The target was the plasmid maintenance system killer protein of Levilactobacillus lanxiensis, or possibly one domain of it. The binder was a 114-residue nanobody, numbered here sequentially along the chain rather than by an antibody scheme.

Target sequence: MINKGKENKNFAVLLRSYLVGAEKLKSKLRGNLMELDFESHKLGKIFNTHVSMVKRFGPLIAHGVEKRLAEIQSAERLSQISHLPPARLHLLLGDLQDFYAVSVTSNVRLVFYGLDMYGKQIVDKERITKIVITKVSDYHDK

Starting nanobody: QVQLVESGGGLVQAEGSLRLSCLVSGDAFSDNMVGWYRQAPGKQREFVARILRFGITSYADSVRGRFTISKDNSKKTLYLQMGSLQPEDTAVYYCRLEGDDDYWGQGTQVTVSS

Structure prediction before any mutation:
Amino acid sequence: MINKGKENKNFAVLLRSYLVGAEKLKSKLRGNLMELDFESHKLGKIFNTHVSMVKRFGPLIAHGVEKRLAEIQSAERLSQISHLPPARLHLLLGDLQDFYAVSVTSNVRLVFYGLDMYGKQIVDKERITKIVITKVSDYHDK
Amino acid sequence: QVQLVESGGGLVQAEGSLRLSCLVSGDAFSDNMVGWYRQAPGKQREFVARILRFGITSYADSVRGRFTISKDNSKKTLYLQMGSLQPEDTAVYYCRLEGDDDYWGQGTQVTVSS
């Protein structure tokens, strides 16, 4: 469980440090918790600090992303993330075929795809043990 | 500044083949998902194929087995090898870099005659 400090400015740094630490810990624990990764190095750098997330997304969206990532990081499989509010995990279709999303705000979602333990992209959330974050997306453009 | 330039479109008879290319300028090519989309007249643009990180490929059901997506990072070029073409494949084909930032090419016309 993420221990939130008194200040939002370090939350993304804590989450990023937690993500790095969780990868090391998951290796030591035989991969019991979900791994997170980023499709692009640019996106990974943005998520590395709370300041960069706030600069890129604004404070409301940055906070929402951090909450969703903390929830996912604490799960063993993607299926443990609820399809109900607030997360609203759902599989995307059409142009975003084979991607999942979770809600960040009413108008914004975190988009990612899932990998199994062998690194193969799959959509079976019971077998997904790693996600790769692709973007933070506004729903306004359909 | 990122620019995507498609080429290789044209007129081809049914059952024929074409290879599309998309040259990407700038530094964005290797740091984004890359893919092909298409739009037929009067229809919504639809996904065709994409390459994810680590070489993972994904295809729309309508093209799986007939189309092959690939890329060459050293040439910053995305390819779509299209085989067994049918009139239903007639569309403007767009390459796309998608991720945190989203970039589209201008499109290249593919016309498949019967």

The site on the target included strand residues Asp37, Phe99 and Tyr113, loop residues Glu39, Asp95, Gln97 and Gln121, and helix residues His41 and Lys42. The starting nanobody, which served as the first baseline, met it with all three CDRs and part of its framework. Every structure and every change in binding below was computed, not measured.

## Candidate 1: L52K+G55D

For L52K+G55D, the predicted affinity flag was down. In CDR2, Leu52 had rested against the target's Phe99 and Tyr113, while Gly55 had no stable contact. The variant could not be placed reliably. A charged lysine may have suited that aromatic patch poorly, but the effects of the two swaps could not be separated. Neither was kept.

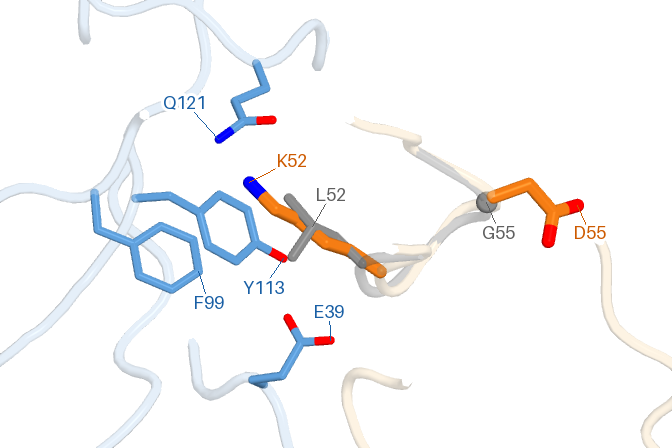
L52K+G55D laid onto the baseline pose near target Phe99 and Tyr113, with old side chains in gray, new ones in orange and target residues in blue. In every panel, a dashed line is a polar contact in that particular model; only those that persist from model to model count as bonds in the text.

## Candidate 2: R53I

The R53I variant's predicted engagement with the target faded sharply. Arg53, in CDR2, had formed a salt bridge with target Asp37 and a hydrogen bond to the backbone of target Phe38. It also lay against target Glu39 and bonded to it through its own backbone. Isoleucine has neither the charge nor the side-chain donors for this acidic edge, which probably explains why no dependable pose emerged. Arg53 stayed.

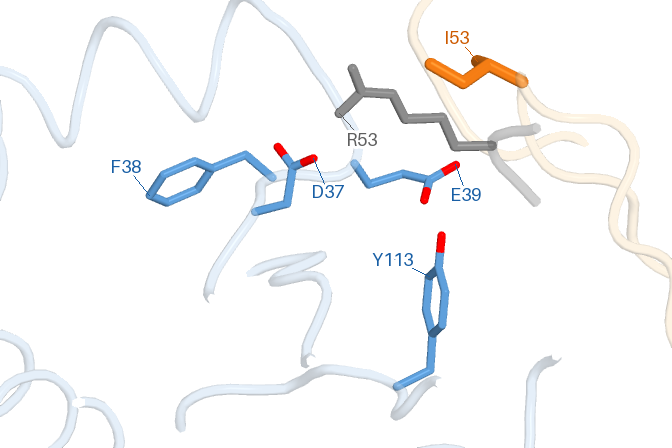
R53I laid onto the baseline pose beside target Asp37, Phe38 and Glu39.

## Candidate 3: E98L

Think of E98L as a large upgrade to predicted binding. Glu98, in CDR3, had made no lasting contact, and leucine only grazed the target's Leu96 and Lys135.

More changed elsewhere. Framework Arg45 gained a salt bridge with target Asp95, Arg53 a hydrogen bond to target His41, and Ile56 a contact with target Leu115. The binder's Asp31 and Arg50 lost hydrogen bonds to the target backbone, and its Met33 left target Thr134. Removing an unpartnered charge near a hydrophobic target residue may have let the whole interface settle better, since leucine's own contacts seemed too light to explain the gain. This became the baseline.

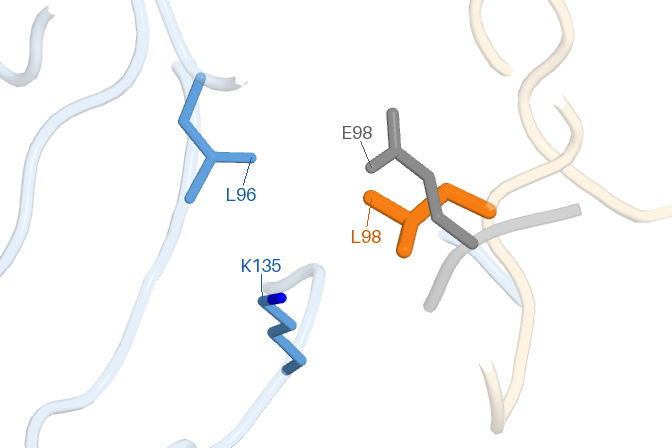
E98L beside target Leu96 and Lys135.

## Candidate 4: L52A

Introducing L52A brought a decline in predicted binding. In the new baseline, Leu52 packed against target Phe99, Tyr113 and Gln121, whereas alanine merely brushed target Glu39 and Tyr113. The binder's Met33 picked up target Tyr113 and its Leu98 picked up target Phe99, but Arg53 lost the salt bridge to target Asp37. A methyl group was probably too small to cover the aromatic patch and support the neighboring arginine. Leu52 was retained.

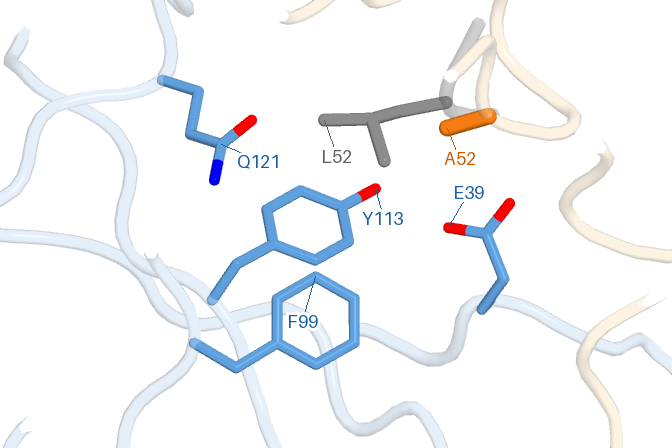
L52A near target Glu39, Phe99, Tyr113 and Gln121.

## Candidate 5: I56A+R96K+D100N

Binding-wise, the I56A+R96K+D100N variant was predicted to be badly impaired. Ile56 in CDR2 had packed against target Leu115. In CDR3, Arg96 had hydrogen-bonded to the backbone of target Asp95, and Asp100 had formed a salt bridge with target Lys42. The swaps trimmed a hydrophobic side chain, changed a donor's geometry and neutralized an acid all at once. With no trustworthy pose, the loss could not be assigned among them, and all were dropped.

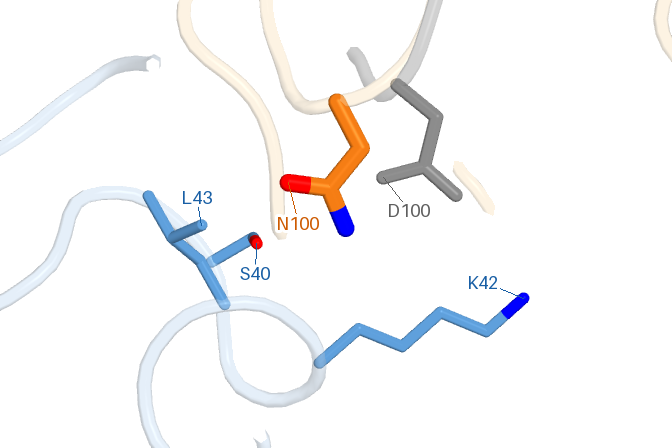
D100N near target Ser40, Lys42 and Leu43.

## Candidate 6: L52E+R53Y+D100N

With L52E+R53Y+D100N, modelled binding deteriorated severely versus the baseline, and the pose was unresolved. Glutamate put a charge where Leu52 had covered the target's aromatic rings. Tyrosine could not reproduce the salt bridge from Arg53 to target Asp37, nor asparagine the one from Asp100 to target Lys42. Any of these could have contributed, though losing Arg53 alone had already been costly. The baseline stood.

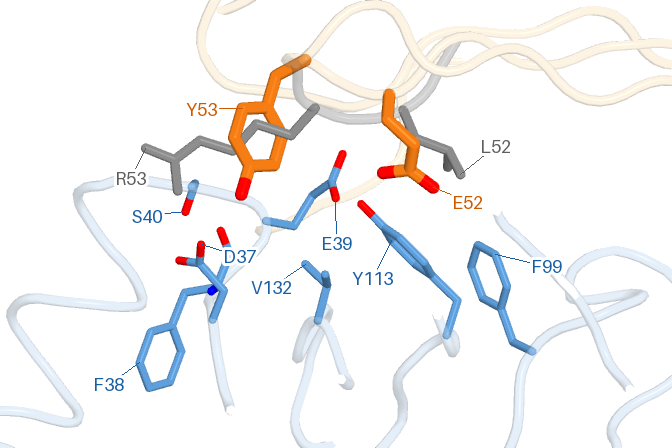
R53Y and L52E laid onto the baseline pose near target Asp37, Glu39, Phe99 and Tyr113.

## Candidate 7: L98P

For L98P, the predicted affinity flag was far down. Leu98 had only light contact with target Leu96 and Lys135, yet proline left the complex without a reliable placement. Proline restricts the backbone and removes its amide hydrogen, so it may have distorted the base of CDR3. Being uncharged was apparently not enough here, and leucine stayed.

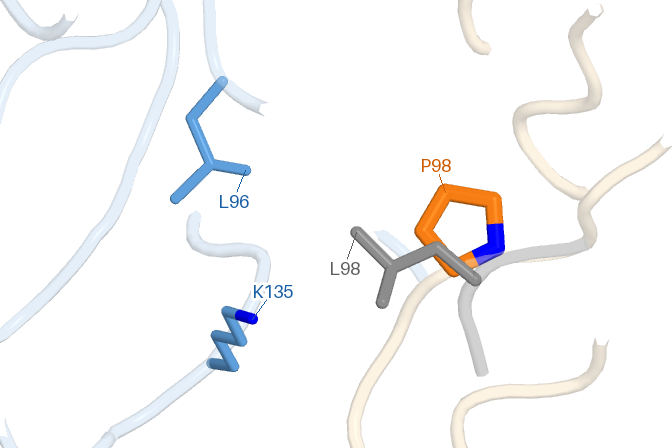
L98P beside target Leu96 and Lys135.

## Candidate 8: D31S+I56P

The D31S+I56P variant's engagement with the target was predicted to fall steeply. Asp31, in CDR1, had skimmed target Glu39, Ser40 and His41, while Ile56 had leaned on target Leu115. Serine removed a negative charge near the target's helix, and proline may have bent CDR2 out of shape. No convincing pose was available to distinguish these possibilities, and both swaps were discarded.

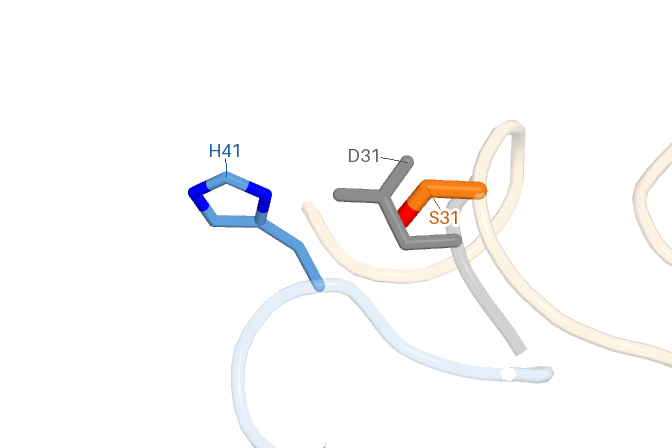
D31S beside target His41.

## Candidate 9: R53F+S58G

Think of R53F+S58G as a major downgrade to predicted binding. Phenylalanine offered bulk but none of the polar bonds that Arg53 had made with target Asp37, Phe38 and His41. Glycine removed the CDR2 hydroxyl with which Ser58 had bonded to target Gln121. The binding mode was uncertain and neither swap was isolated, but the result again fitted a need for arginine at position 53. The baseline was unchanged.

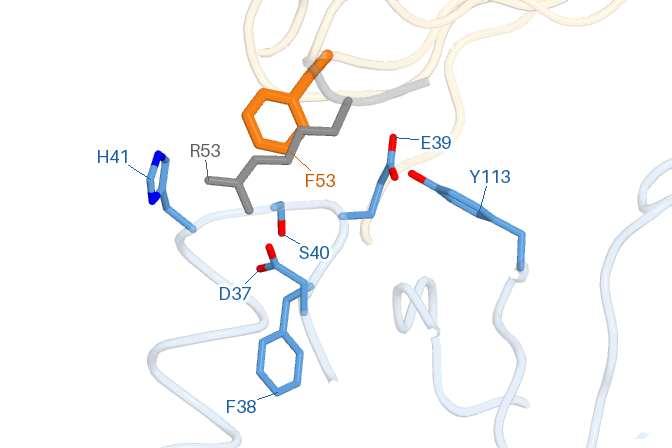
R53F laid onto the baseline pose near target Asp37, Phe38, Glu39 and His41.

## Candidate 10: R50W+L98W

Introducing R50W+L98W gave a large decline in predicted binding. Arg50, in CDR2, had hydrogen-bonded to the backbone of target Gln97 while lying against target Phe99, a dual role suited to a long chain with a polar tip. Leu98 had just reached target Leu96 and Lys135. Rigid tryptophan rings may have crowded either spot, although the model gave no firm pose to check. Neither was carried forward.

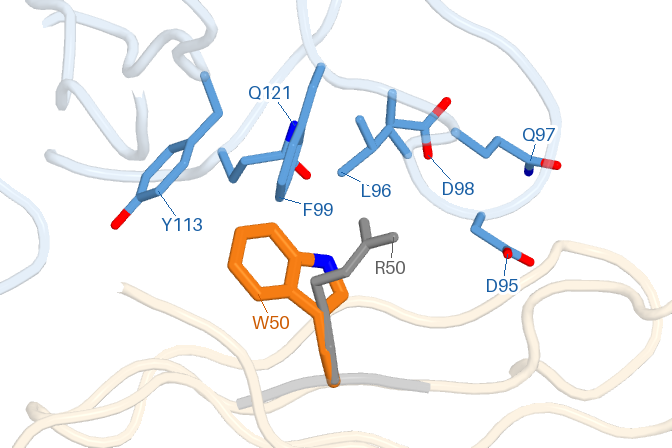
R50W laid onto the baseline pose near target Asp95, Gln97 and Phe99.

## Candidate 11: S58A+L98P+D100Y

Binding-wise, S58A+L98P+D100Y was heavily impaired in the prediction and had no dependable pose. Alanine could not keep the hydrogen bond from Ser58 to target Gln121, and tyrosine could not keep the salt bridge from Asp100 to target Lys42. Because L98P had been very damaging by itself, the result said little about the other two swaps. All were set aside.

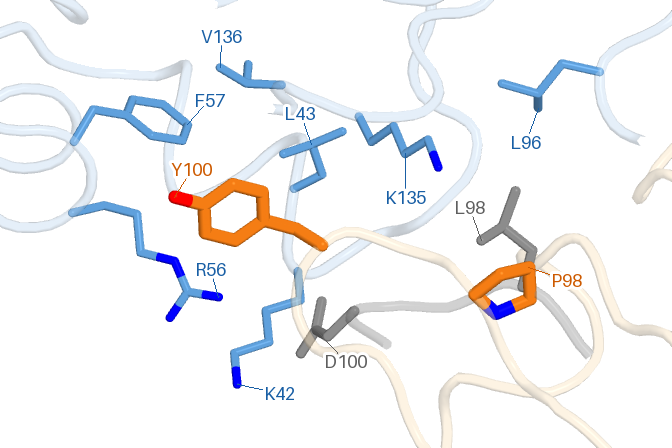
D100Y and L98P near target Lys42, Arg56, Leu96 and Lys135.

## Candidate 12: D31K

With D31K, predicted binding deteriorated greatly versus the baseline. Asp31 had lightly touched target Glu39, Ser40 and His41, but lysine held no stable contact. The binder's Arg53 also lost its hydrogen bond to target His41. A long, positive side chain was plausibly unwelcome near target His41 and Lys42, so this position seemed to matter more than its faint contacts implied. Asp31 stayed.

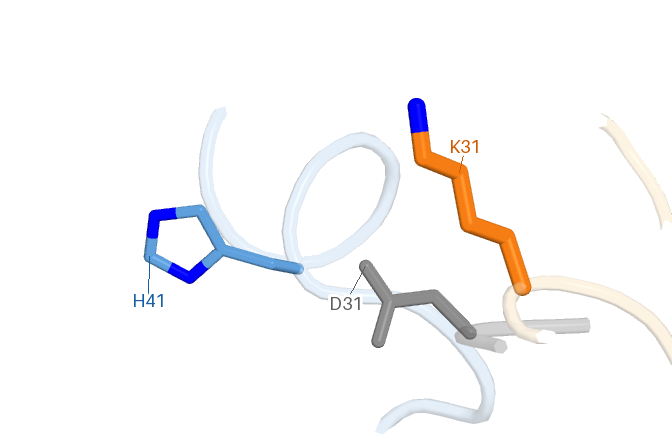
D31K beside target His41.

## Candidate 13: D31N+I56V+L98E

For D31N+I56V+L98E, the computed affinity flag was well down, and the binder's placement was unclear. Asparagine neutralized Asp31 near target His41, and valine shortened the side chain that had met target Leu115. Glutamate at position 98 undid the earlier favorable swap. That reversal may have explained much of the loss, leaving the two conservative swaps hard to judge. None was kept.

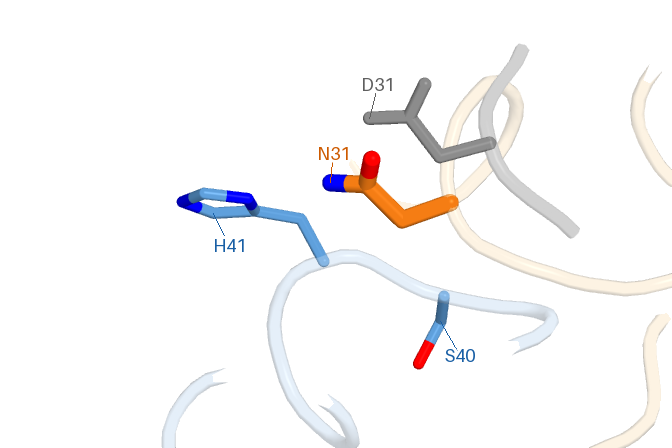
D31N beside target Ser40 and His41.

## Candidate 14: M33R

The M33R variant's modelled engagement with the target faded drastically. Met33, in CDR1, had packed against target Glu39 and Phe99. Arginine might in principle have paired with that glutamate, but no credible pose appeared. It may have been too large and polar for a space beside an aromatic ring, with the binder's Arg50 and Arg53 already nearby. Met33 remained.

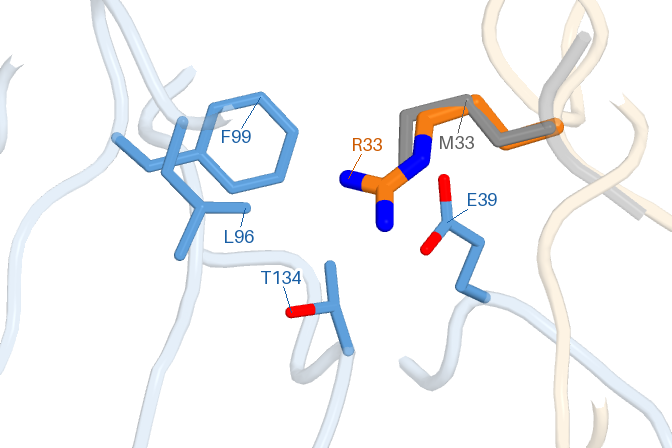
M33R near target Glu39, Leu96, Phe99 and Thr134.

## Candidate 15: S58Q+R96H

Think of S58Q+R96H as an upgrade to predicted binding. Gln58 preserved the hydrogen bond that serine had made to target Gln121. His96 gave up arginine's bond to the backbone of target Asp95 and made no steady contact, but the binder's Arg50 regained a bond to that backbone.

Asp31 also recovered its bond to the backbone of target Lys42, and Ile56 shifted from target Leu115 to Gln121. Meanwhile, Leu52 lost target Gln121 and Arg53 lost target His41. These exchanges did not clearly explain the gain, and neither swap could be credited alone. Both entered the baseline.

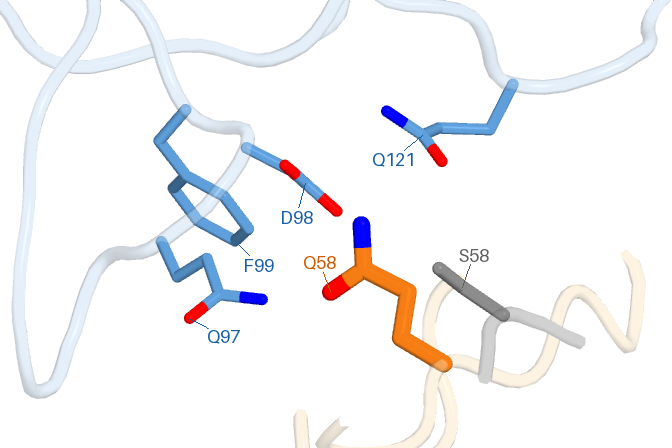
S58Q near target Gln97, Asp98, Phe99 and Gln121.

## Candidate 16: L52M+G55D+Q58S

Introducing L52M+G55D+Q58S produced an improvement in predicted binding. Met52 kept leucine's packing against target Phe99 and Tyr113 and also reached target Gln121, as might suit a longer, more flexible hydrophobic chain. Asp55, like glycine, had no persistent contact. The restored Ser58 only brushed target Asp98 and Gln121, without glutamine's hydrogen bond.

Elsewhere, Met33 gained packing on target Tyr113, and the backbone of Arg53 gained a hydrogen bond to it. Ile56 moved from target Gln121 back to Leu115, and Asp100 lost a backbone bond to target Arg56. Fuller coverage of the aromatic patch was a plausible cause, though no swap was isolated. The tolerance of G55D here pointed toward lysine as the problem in candidate 1. All three swaps were kept.

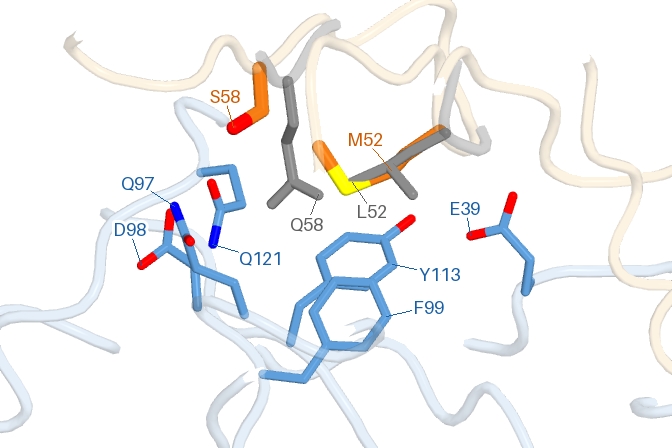
L52M and Q58S near target Asp98, Phe99, Tyr113 and Gln121.

## What the predictions favored

Candidate 16 was the best design overall, differing from the start by L52M+G55D+R96H+E98L. Its predicted binding was far better than the starting nanobody's, and its interface was modelled with confidence.

Final nanobody: QVQLVESGGGLVQAEGSLRLSCLVSGDAFSDNMVGWYRQAPGKQREFVARIMRFDITSYADSVRGRFTISKDNSKKTLYLQMGSLQPEDTAVYYCHLLGDDDYWGQGTQVTVSS

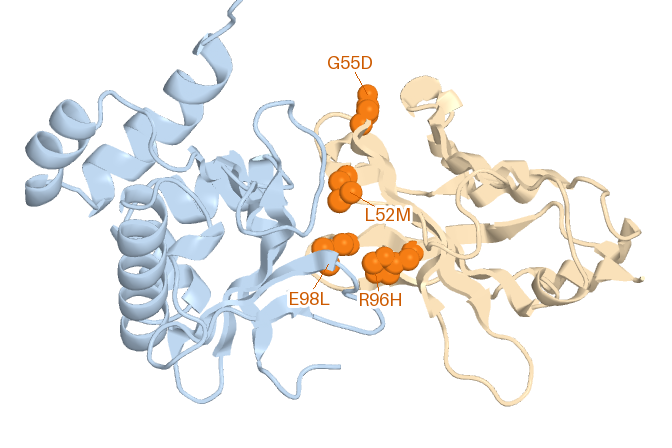
The whole final complex, with the target in pale blue, the binder in pale orange and the side chains that differ from the start as orange spheres.

The predictions favored flexible hydrophobic side chains over the target's Phe99 and Tyr113, supplied by the binder's Met33 and Met52, with Ile56 against target Leu115. Leucine was the preferred residue among those tried at binder position 98, despite its minimal contact.

Around that core, they favored matched charges and hydrogen bonds. Arg53 paired with target Asp37 and bonded to the adjoining backbone, while Asp31 bonded to target His41. The binder's Tyr37, Arg45 and Arg50 gathered around target Asp95, and its Asp100 and Asp102 paired with target Lys42 and Lys135, respectively. Of these polar positions, only 31 and 53 were tested by single swaps.

The clearest things to avoid, by prediction, were replacing Arg53, shrinking position 52 to alanine, placing a positive charge at 31 or 33, and putting proline or glutamate at 98. Charge at 52, proline at 56 and tryptophan at 50 or 98 also looked unfavorable, but appeared only alongside other swaps.